# Substitutions in a Minibinder for a UspA Domain-Containing Protein

The target is a UspA domain-containing protein from Bacillaceae.

Target sequence: MYEKVLLAVDGSENSIRATEEVIKICQASTHPVKLEITHVIQDVSNSEIVLQQVKPDNMNRDGELRIQPNEAELQNANIPYTRTIERGDAGKTIANKANNDSFDLVVIGTRGLNGFQKLVVGSVSTEVIKRANCPVLVVK

Starting binder sequence: MVEVYVEELNDDVREIKNFQVYKTIGDTQFVVIVDGDRLLFEAGDYRFFFDIVDGELFVEEEDAEKAKELLEEMFAR

This is the structural model for those sequences.
């Protein structure tokens, strides 16, 4: 039984499918599940900041807008959750958060392969699997 | 075939039909791959095939004790 679950989100179809499966886990659980969703914003280079006039506040708002589809599904299903928007390398950030905050499960979405094929390399999922101390559930 | 029960895994197979779960302990990778009504479990050099019937896990009798032991290690907190 999972009590504290970290779900990686980015508004993509893959992360939406993973959100749907986490909703099923939460709804079937006989115990409260502490769900945190996390989106990691890729750092912009210093030259991009200067040339494009990208400000940190705009990056956070863009991140919030990007994950609205994931949040809408959780809200429509009445699933309690907390939200975190982080900056940096997505795989390392997600794994470090899972370890430092003692999560029981990390859930990530990816394109699956048929049959008994193992996960084909996505840089984020591979990095999370390598570094996280808890189980990593990969949703196809 | 005999039934094997591991709470986290049985809950996952009841709710999710196609997924993979990974955990690494030291240099050993534990992998559960679920595809429809079949489950492959690998732990180091061990490899087990399960049938999933109504959310329950069934494996050959001679494999059951070792498979359960390794699955419990994978999901231990």
């Amino acid at each position: 039984m999972y009590e504290k679950v970290l779900l990686a989100v980015d508004g993509s179809e893959n992360s939406i499918r993973a959100t749907e499966e986490v909703i099923k886990i939460c709804q079937a659980s006989t115990h409260p599940v502490k769900l945190e969703i996390t989106h990691v914003i890729q750092d912009v280079s210093n030259s991009e900041i200067v040339l494009q006039q990208v400000k940190p506040d705009n990056m956070n708002r863009d991140g919030e807008l990007r994950i609205q589809p994931n949040e809408a599904e959780l809200q429509n299903a009445n699933i309690p959750y907390t939200r975190t928007i982080e900056r940096g390398d997505a795989g390392k950030t997600i794994a470090n958060k899972a370890n430092n905050d003692s999560f029981d499960l990390v859930v990530i979405g990816t394109r699956g392969l048929n049959g008994f094929q193992k996960l084909v390399v996505g840089s984020v999922s591979t990095e999370v699997i390598k570094r996280a101390n808890c189980p990593v559930l990969v949703v196809k | 075939m005999v039934e094997v029960y591991v709470e986290e895994l049985n809950d996952d197979v009841r709710e999710i039909k196609n997924f993979q779960v990974y955990k690494t302990i030291g240099d050993t990778q534990f992998v559960v791959i679920v595809d429809g009504d079949r489950l492959l479990f690998e732990a180091g050099d061990y490899r087990f095939f399960f049938d999933i019937v109504d959310g329950e896990l069934f494996v050959e009798e001679e494999d059951a004790e070792k498979a359960k032991e390794l699955l419990e290690e994978m999901f231990a907190r």

However plausible, the structures and binding effects described here are predictions, not measurements.

## The target's loops at F116 and K140

The first mutant, R38V, replaces an arginine on binder strand 3 that rests against target F116. It is predicted to bind far worse and cannot be placed reliably on the target. Valine may be too short and nonpolar to stand in for arginine. The starting sequence remains the working design.

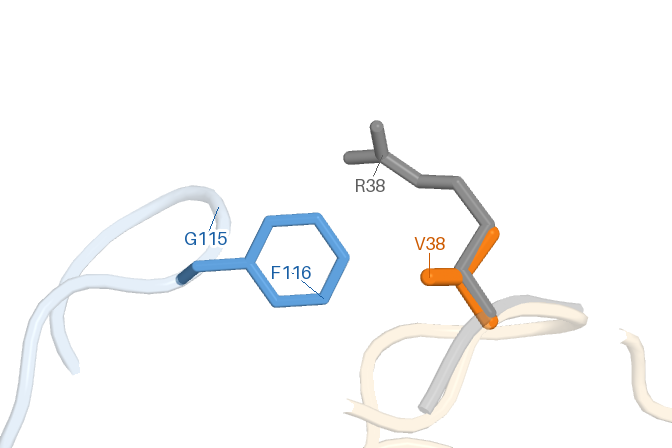
R38V overlaid on the earlier pose near target G115 and F116, with the old side chain gray, the new one orange and target residues blue. Only one of the repeated predictions is pictured each time, with dashes for its possible hydrogen bonds; a bond that most other predictions lack is treated as absent in the text.

N18E alters a binder loop residue that touches target K140. The substitution is predicted to be severely damaging and is dropped. Glutamate might seem a natural partner for lysine, but no dependable bound structure emerges to explain the result.

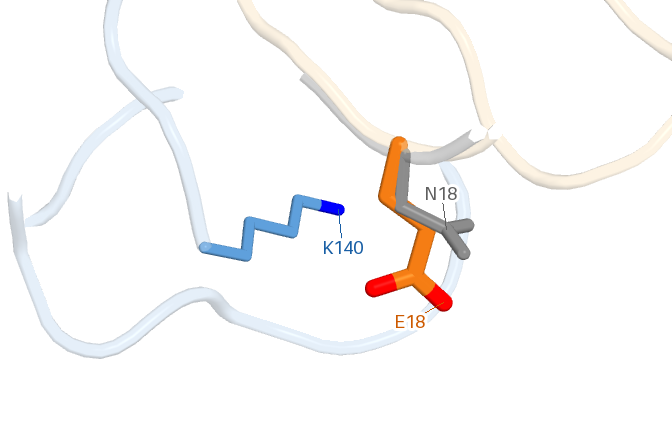
N18E overlaid on the earlier pose, beside target K140.

In L40F/F49Y, both original residues lie near target F116: L40 packs against it and F49 grazes it. Predicted binding is much weaker, so neither substitution is kept. The binding geometry becomes uncertain. Added bulk could crowd the site, though the two effects cannot be separated.

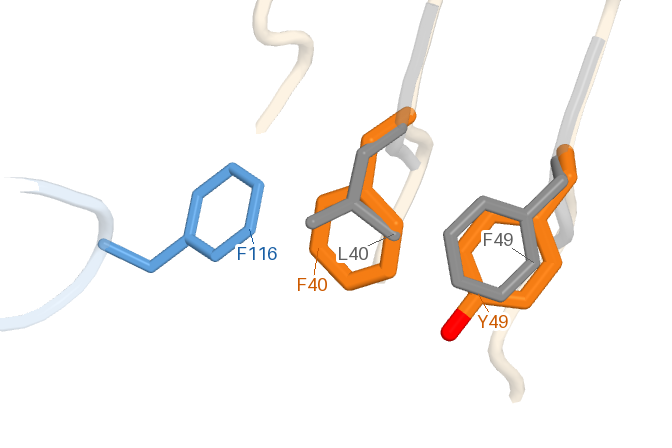
L40F/F49Y with target F116.

L40I changes only the leucine that meets target F116. This mutant is also predicted to bind far worse and is set aside. It has no convincing placement on the target, leaving unclear why a shift in side-chain branching costs so much in this sequence.

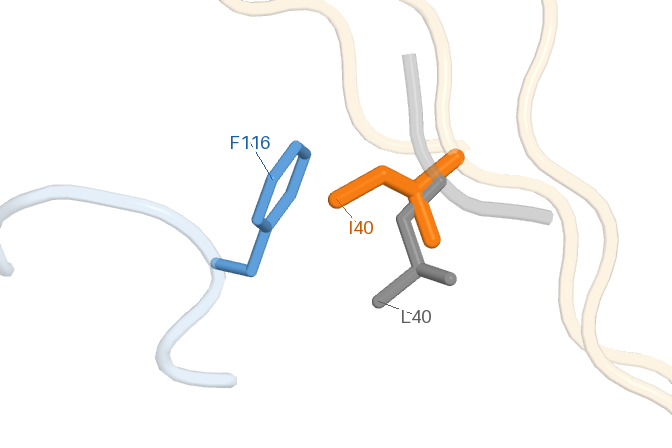
L40I overlaid on the earlier pose, next to target F116.

## The target's N-terminus and C-terminal strand

D11F replaces an aspartate on binder helix 1 that has no stable contact with the target. It is predicted to be highly advantageous and enters the working design. The new ring lies against target M1, Y2, I25 and A28. Elsewhere, binder T24 gains a hydrogen bond to the backbone of target I129, while binder E8 and R77 lose polar contacts. Covering a largely nonpolar patch probably outweighs those losses.

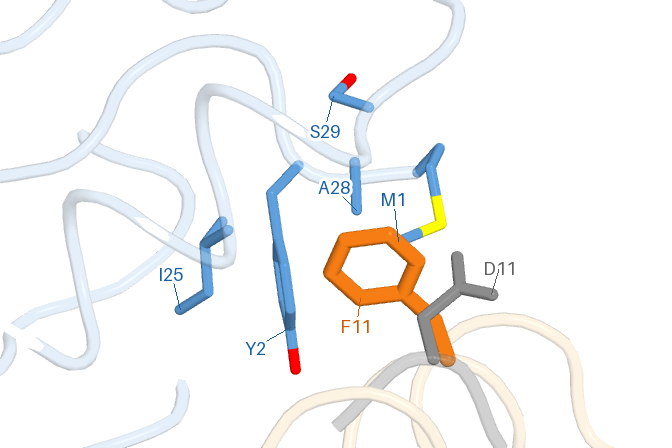
D11F among target M1, Y2, I25, A28 and S29.

On binder strand 1, K23R exchanges a lysine that touches target C134 and P135. The mutant is predicted to bind more tightly and becomes the working design. Arginine keeps both contacts and hydrogen-bonds to the backbone of target N133, although binder F75 loses its contact with target P135. The longer reach and extra donors of the guanidinium group likely account for the gain.

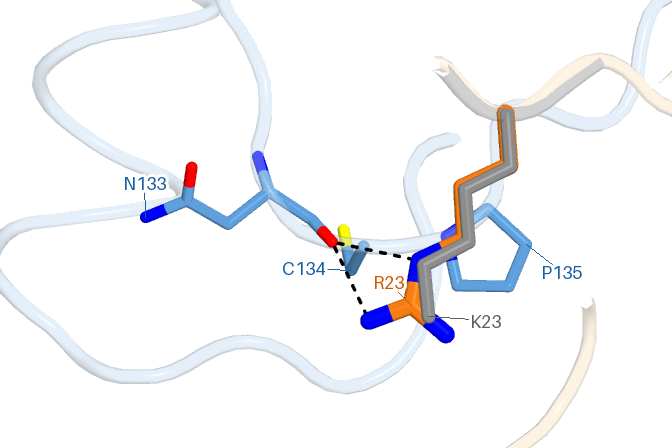
K23R with target N133, C134 and P135.

I16K/R77K alters two binder loop residues. In the working design, I16 contacts target E21, I25 and L137, and R77 forms salt bridges with target E3 and D104. The pair is predicted to be very damaging and is discarded. Binder K77 preserves both bridges, but K16 makes no lasting contact, and F11 parts from target M1 and A28. A charge beside nonpolar residues at position 16 is the likelier cause, though it is not tested alone.

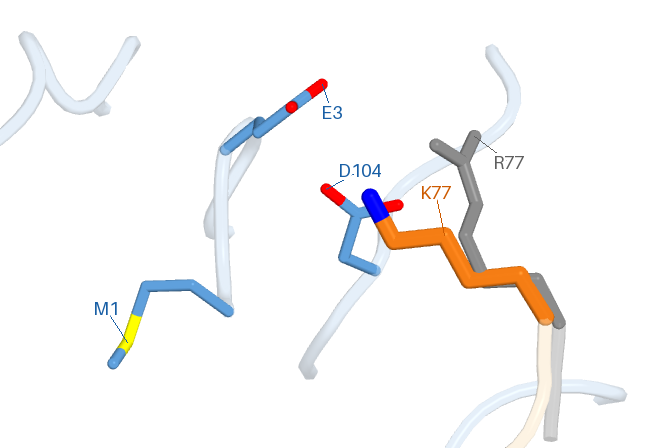
R77K with target M1, E3 and D104.

V21L/L40I changes a valine that skims target P135, V136 and L137, together with the leucine against target F116. The combination is predicted to be tolerated, without a gain, and the working design stands. Binder L21 packs against target P135 and L137, and I40 still meets target F116, although binder F49 no longer does. The predicted cost of L40I thus depends on context: V21L or the substitutions adopted earlier may cushion it.

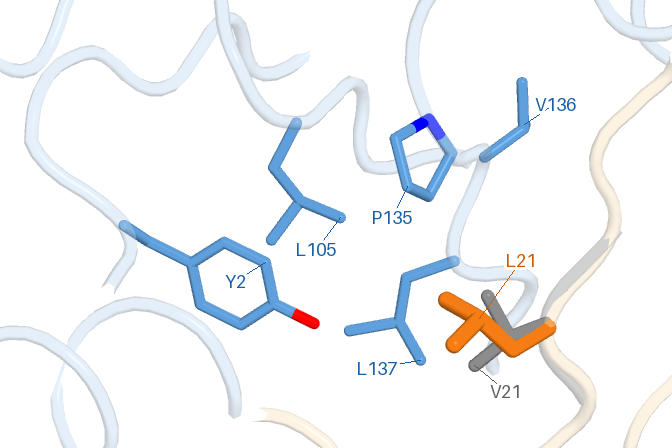
V21L with target Y2, L105, P135, V136 and L137.

## The target loop from F116 to L119

F49L removes a ring on binder strand 4 that, in the working design, sits against target F116. Predicted binding is essentially unchanged, and phenylalanine stays. Leucine makes the same contact, suggesting that a nonpolar side chain need not be aromatic to serve here.

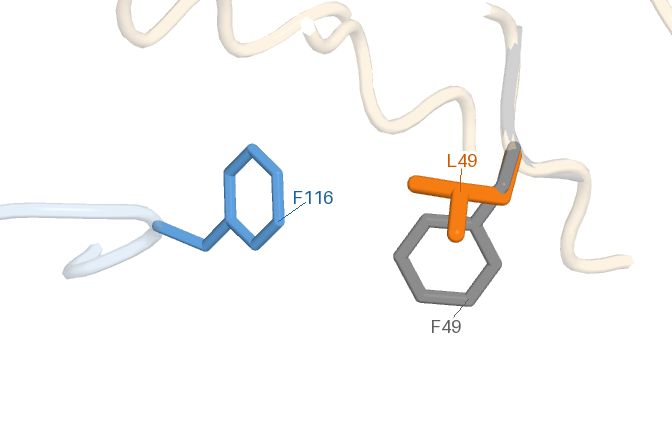
F49L beside target F116.

R38L returns to the arginine that lies along target F116. This mutant is predicted to bind more weakly and is not retained. Leucine only brushes the ring, and binder F49 loses touch with it. Hydrophobicity alone appears not to replace what the long, charged arginine supplies.

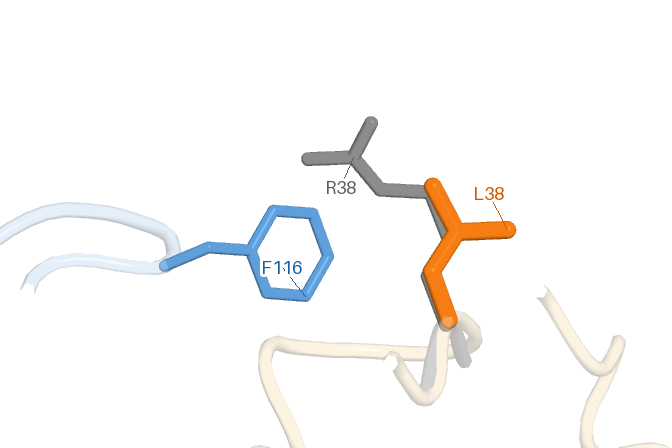
R38L beside target F116.

Y22F removes the hydroxyl from a binder tyrosine that hydrogen-bonds to the backbone of target L119 and packs against L119, I129 and V138. It is predicted to be damaging, so tyrosine remains. Phenylalanine preserves the backbone pairing with target V136 and the packing against I129 and V138, but loses both interactions with L119. The hydroxyl probably ties the binder strand to this loop.

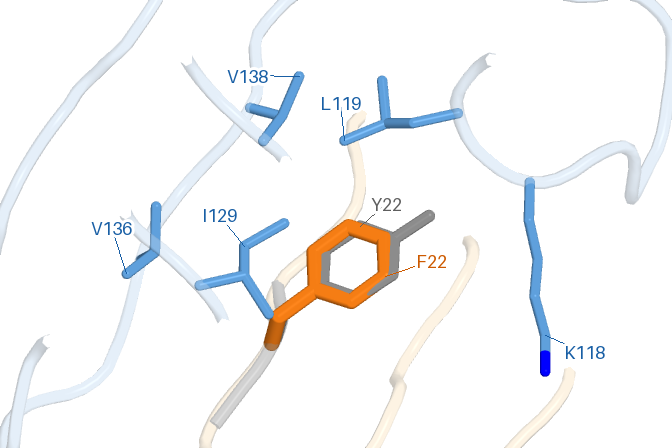
Y22F with target K118, L119, I129, V136 and V138.

## The binder's first helix and its sheet

E7L replaces a helix 1 glutamate that touches target M1. The mutant is predicted to bind much worse and is rejected. Leucine finds no steady partner, binder E8 and F11 lose contact with target M1, and binder L9 and N10 engage the target's N-terminus instead. This pattern suggests that the helix and the terminus shift relative to one another.

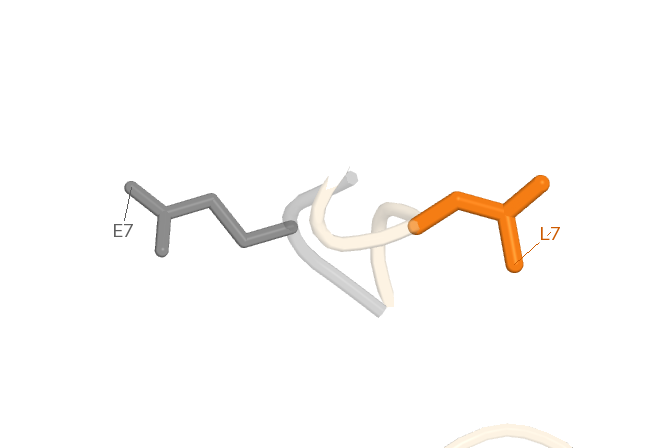
E7L, with the earlier binder overlaid on the new pose.

In E8I/F19V, the original glutamate contacts target M1 and Y2, and the phenylalanine contacts target L137. Predicted binding is far weaker, and both substitutions are left behind. Binder V19 touches target E21, L137 and V139, but I8 has no stable contact, and binder E7 and F11 separate from target M1. A loosened helix 1 may be responsible, though either substitution could contribute.

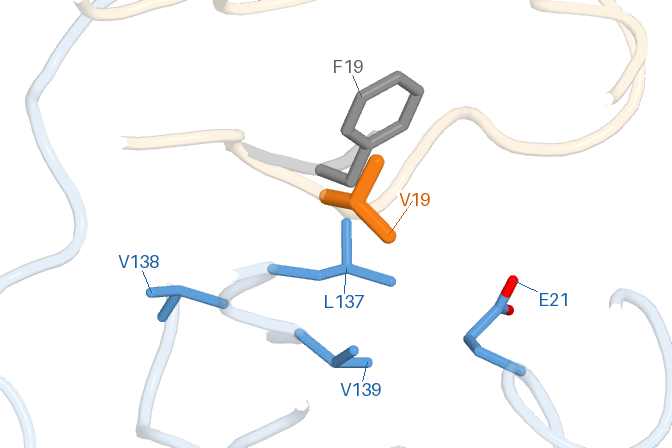
F19V with target E21, L137, V138 and V139.

R38K puts lysine in place of the arginine against target F116. It is predicted to be tolerated, with no advantage to warrant keeping it. Like leucine, lysine scarcely reaches the ring, so its own packing does not explain why it fares better. Positive charge or a long, flexible side chain may be what matters.

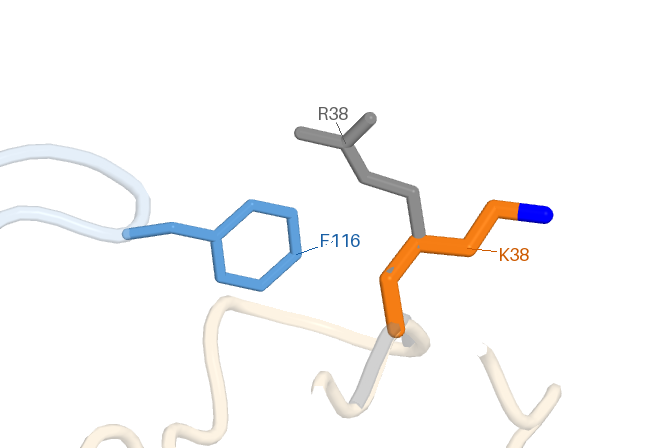
R38K beside target F116.

V21F/T24V changes two residues of binder strand 1. V21 lightly touches target P135, V136 and L137, while T24 hydrogen-bonds to the backbone of target I129. The mutant is predicted to bind much more weakly and is dropped. Binder F21 reaches target L105 and L137, but V24 cannot make the hydrogen bond, and helix 1 sheds contacts. The bulky ring, the missing hydroxyl or both could be at fault.

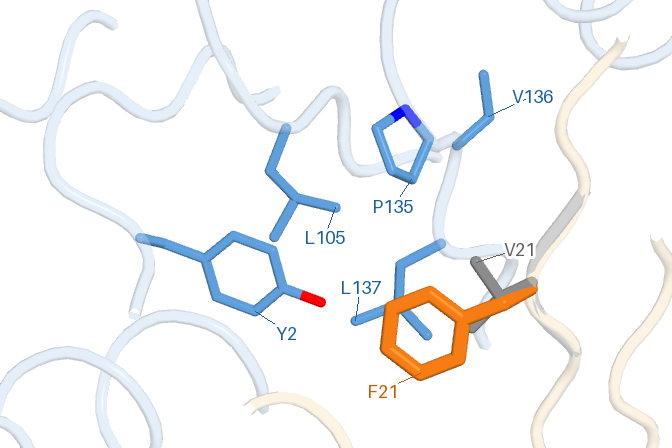
V21F with target Y2, L105, P135, V136 and L137.

D12L/E15N replaces two acidic residues on binder helix 1. D12 packs against and hydrogen-bonds to target Y2, and E15 touches target A28. The pair is predicted to be advantageous and joins the working design. Binder L12 gives up the hydrogen bond but spans target Y2 and L137, N15 makes only glancing contacts, and F11 gains packing against target Y2 and S29. A broader hydrophobic patch is a plausible explanation, although neither substitution can be credited alone.

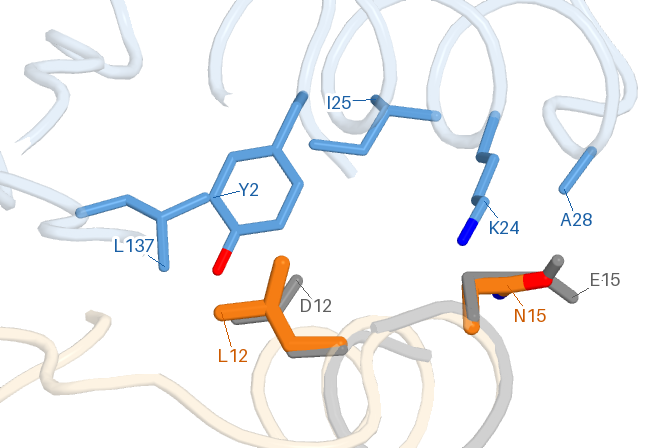
D12L/E15N with target Y2, K24, I25, A28 and L137.

## The interface as a whole

The best design of the series carries D11F/D12L/E15N/K23R. It is predicted to bind far better than the starting sequence, and its interface is modelled with confidence.

Final binder sequence: MVEVYVEELNFLVRNIKNFQVYRTIGDTQFVVIVDGDRLLFEAGDYRFFFDIVDGELFVEEEDAEKAKELLEEMFAR

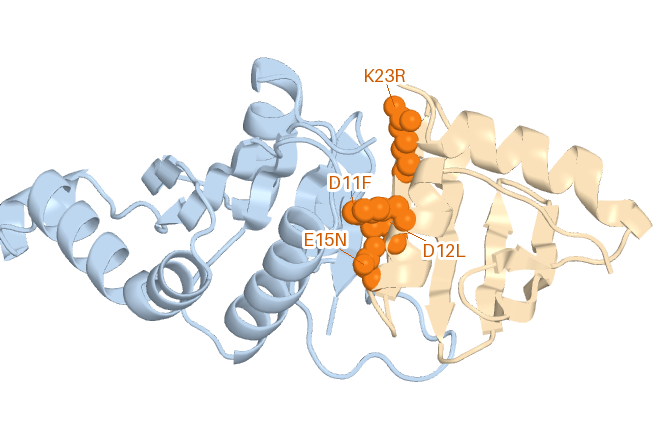
The final complex, with the target pale blue, the binder pale orange and side chains that differ from the start as orange spheres.

The predictions favor a binder whose first strand pairs with target V136 and V138 through the backbones of binder Y22 and Q20. Side chains reinforce this pairing with hydrogen bonds to the target backbone: tyrosine at 22 to L119, arginine at 23 to N133 and, on less direct evidence of benefit, threonine at 24 to I129.

Alongside the strand, they favor nonpolar side chains over target Y2, I25, A28 and L137. Binder F11 has the clearest support, while L12 and I16 are supported only by double mutants. Around target F116, the models prefer arginine or lysine at binder position 38, accept phenylalanine or leucine at 49, and leave leucine as the safest choice at 40.

The predictions argue against valine or leucine at binder position 38, leucine at 7, glutamate at 18 and removal of the Y22 hydroxyl. They also disfavor combinations that pull helix 1 away from target M1, even when new contacts form elsewhere.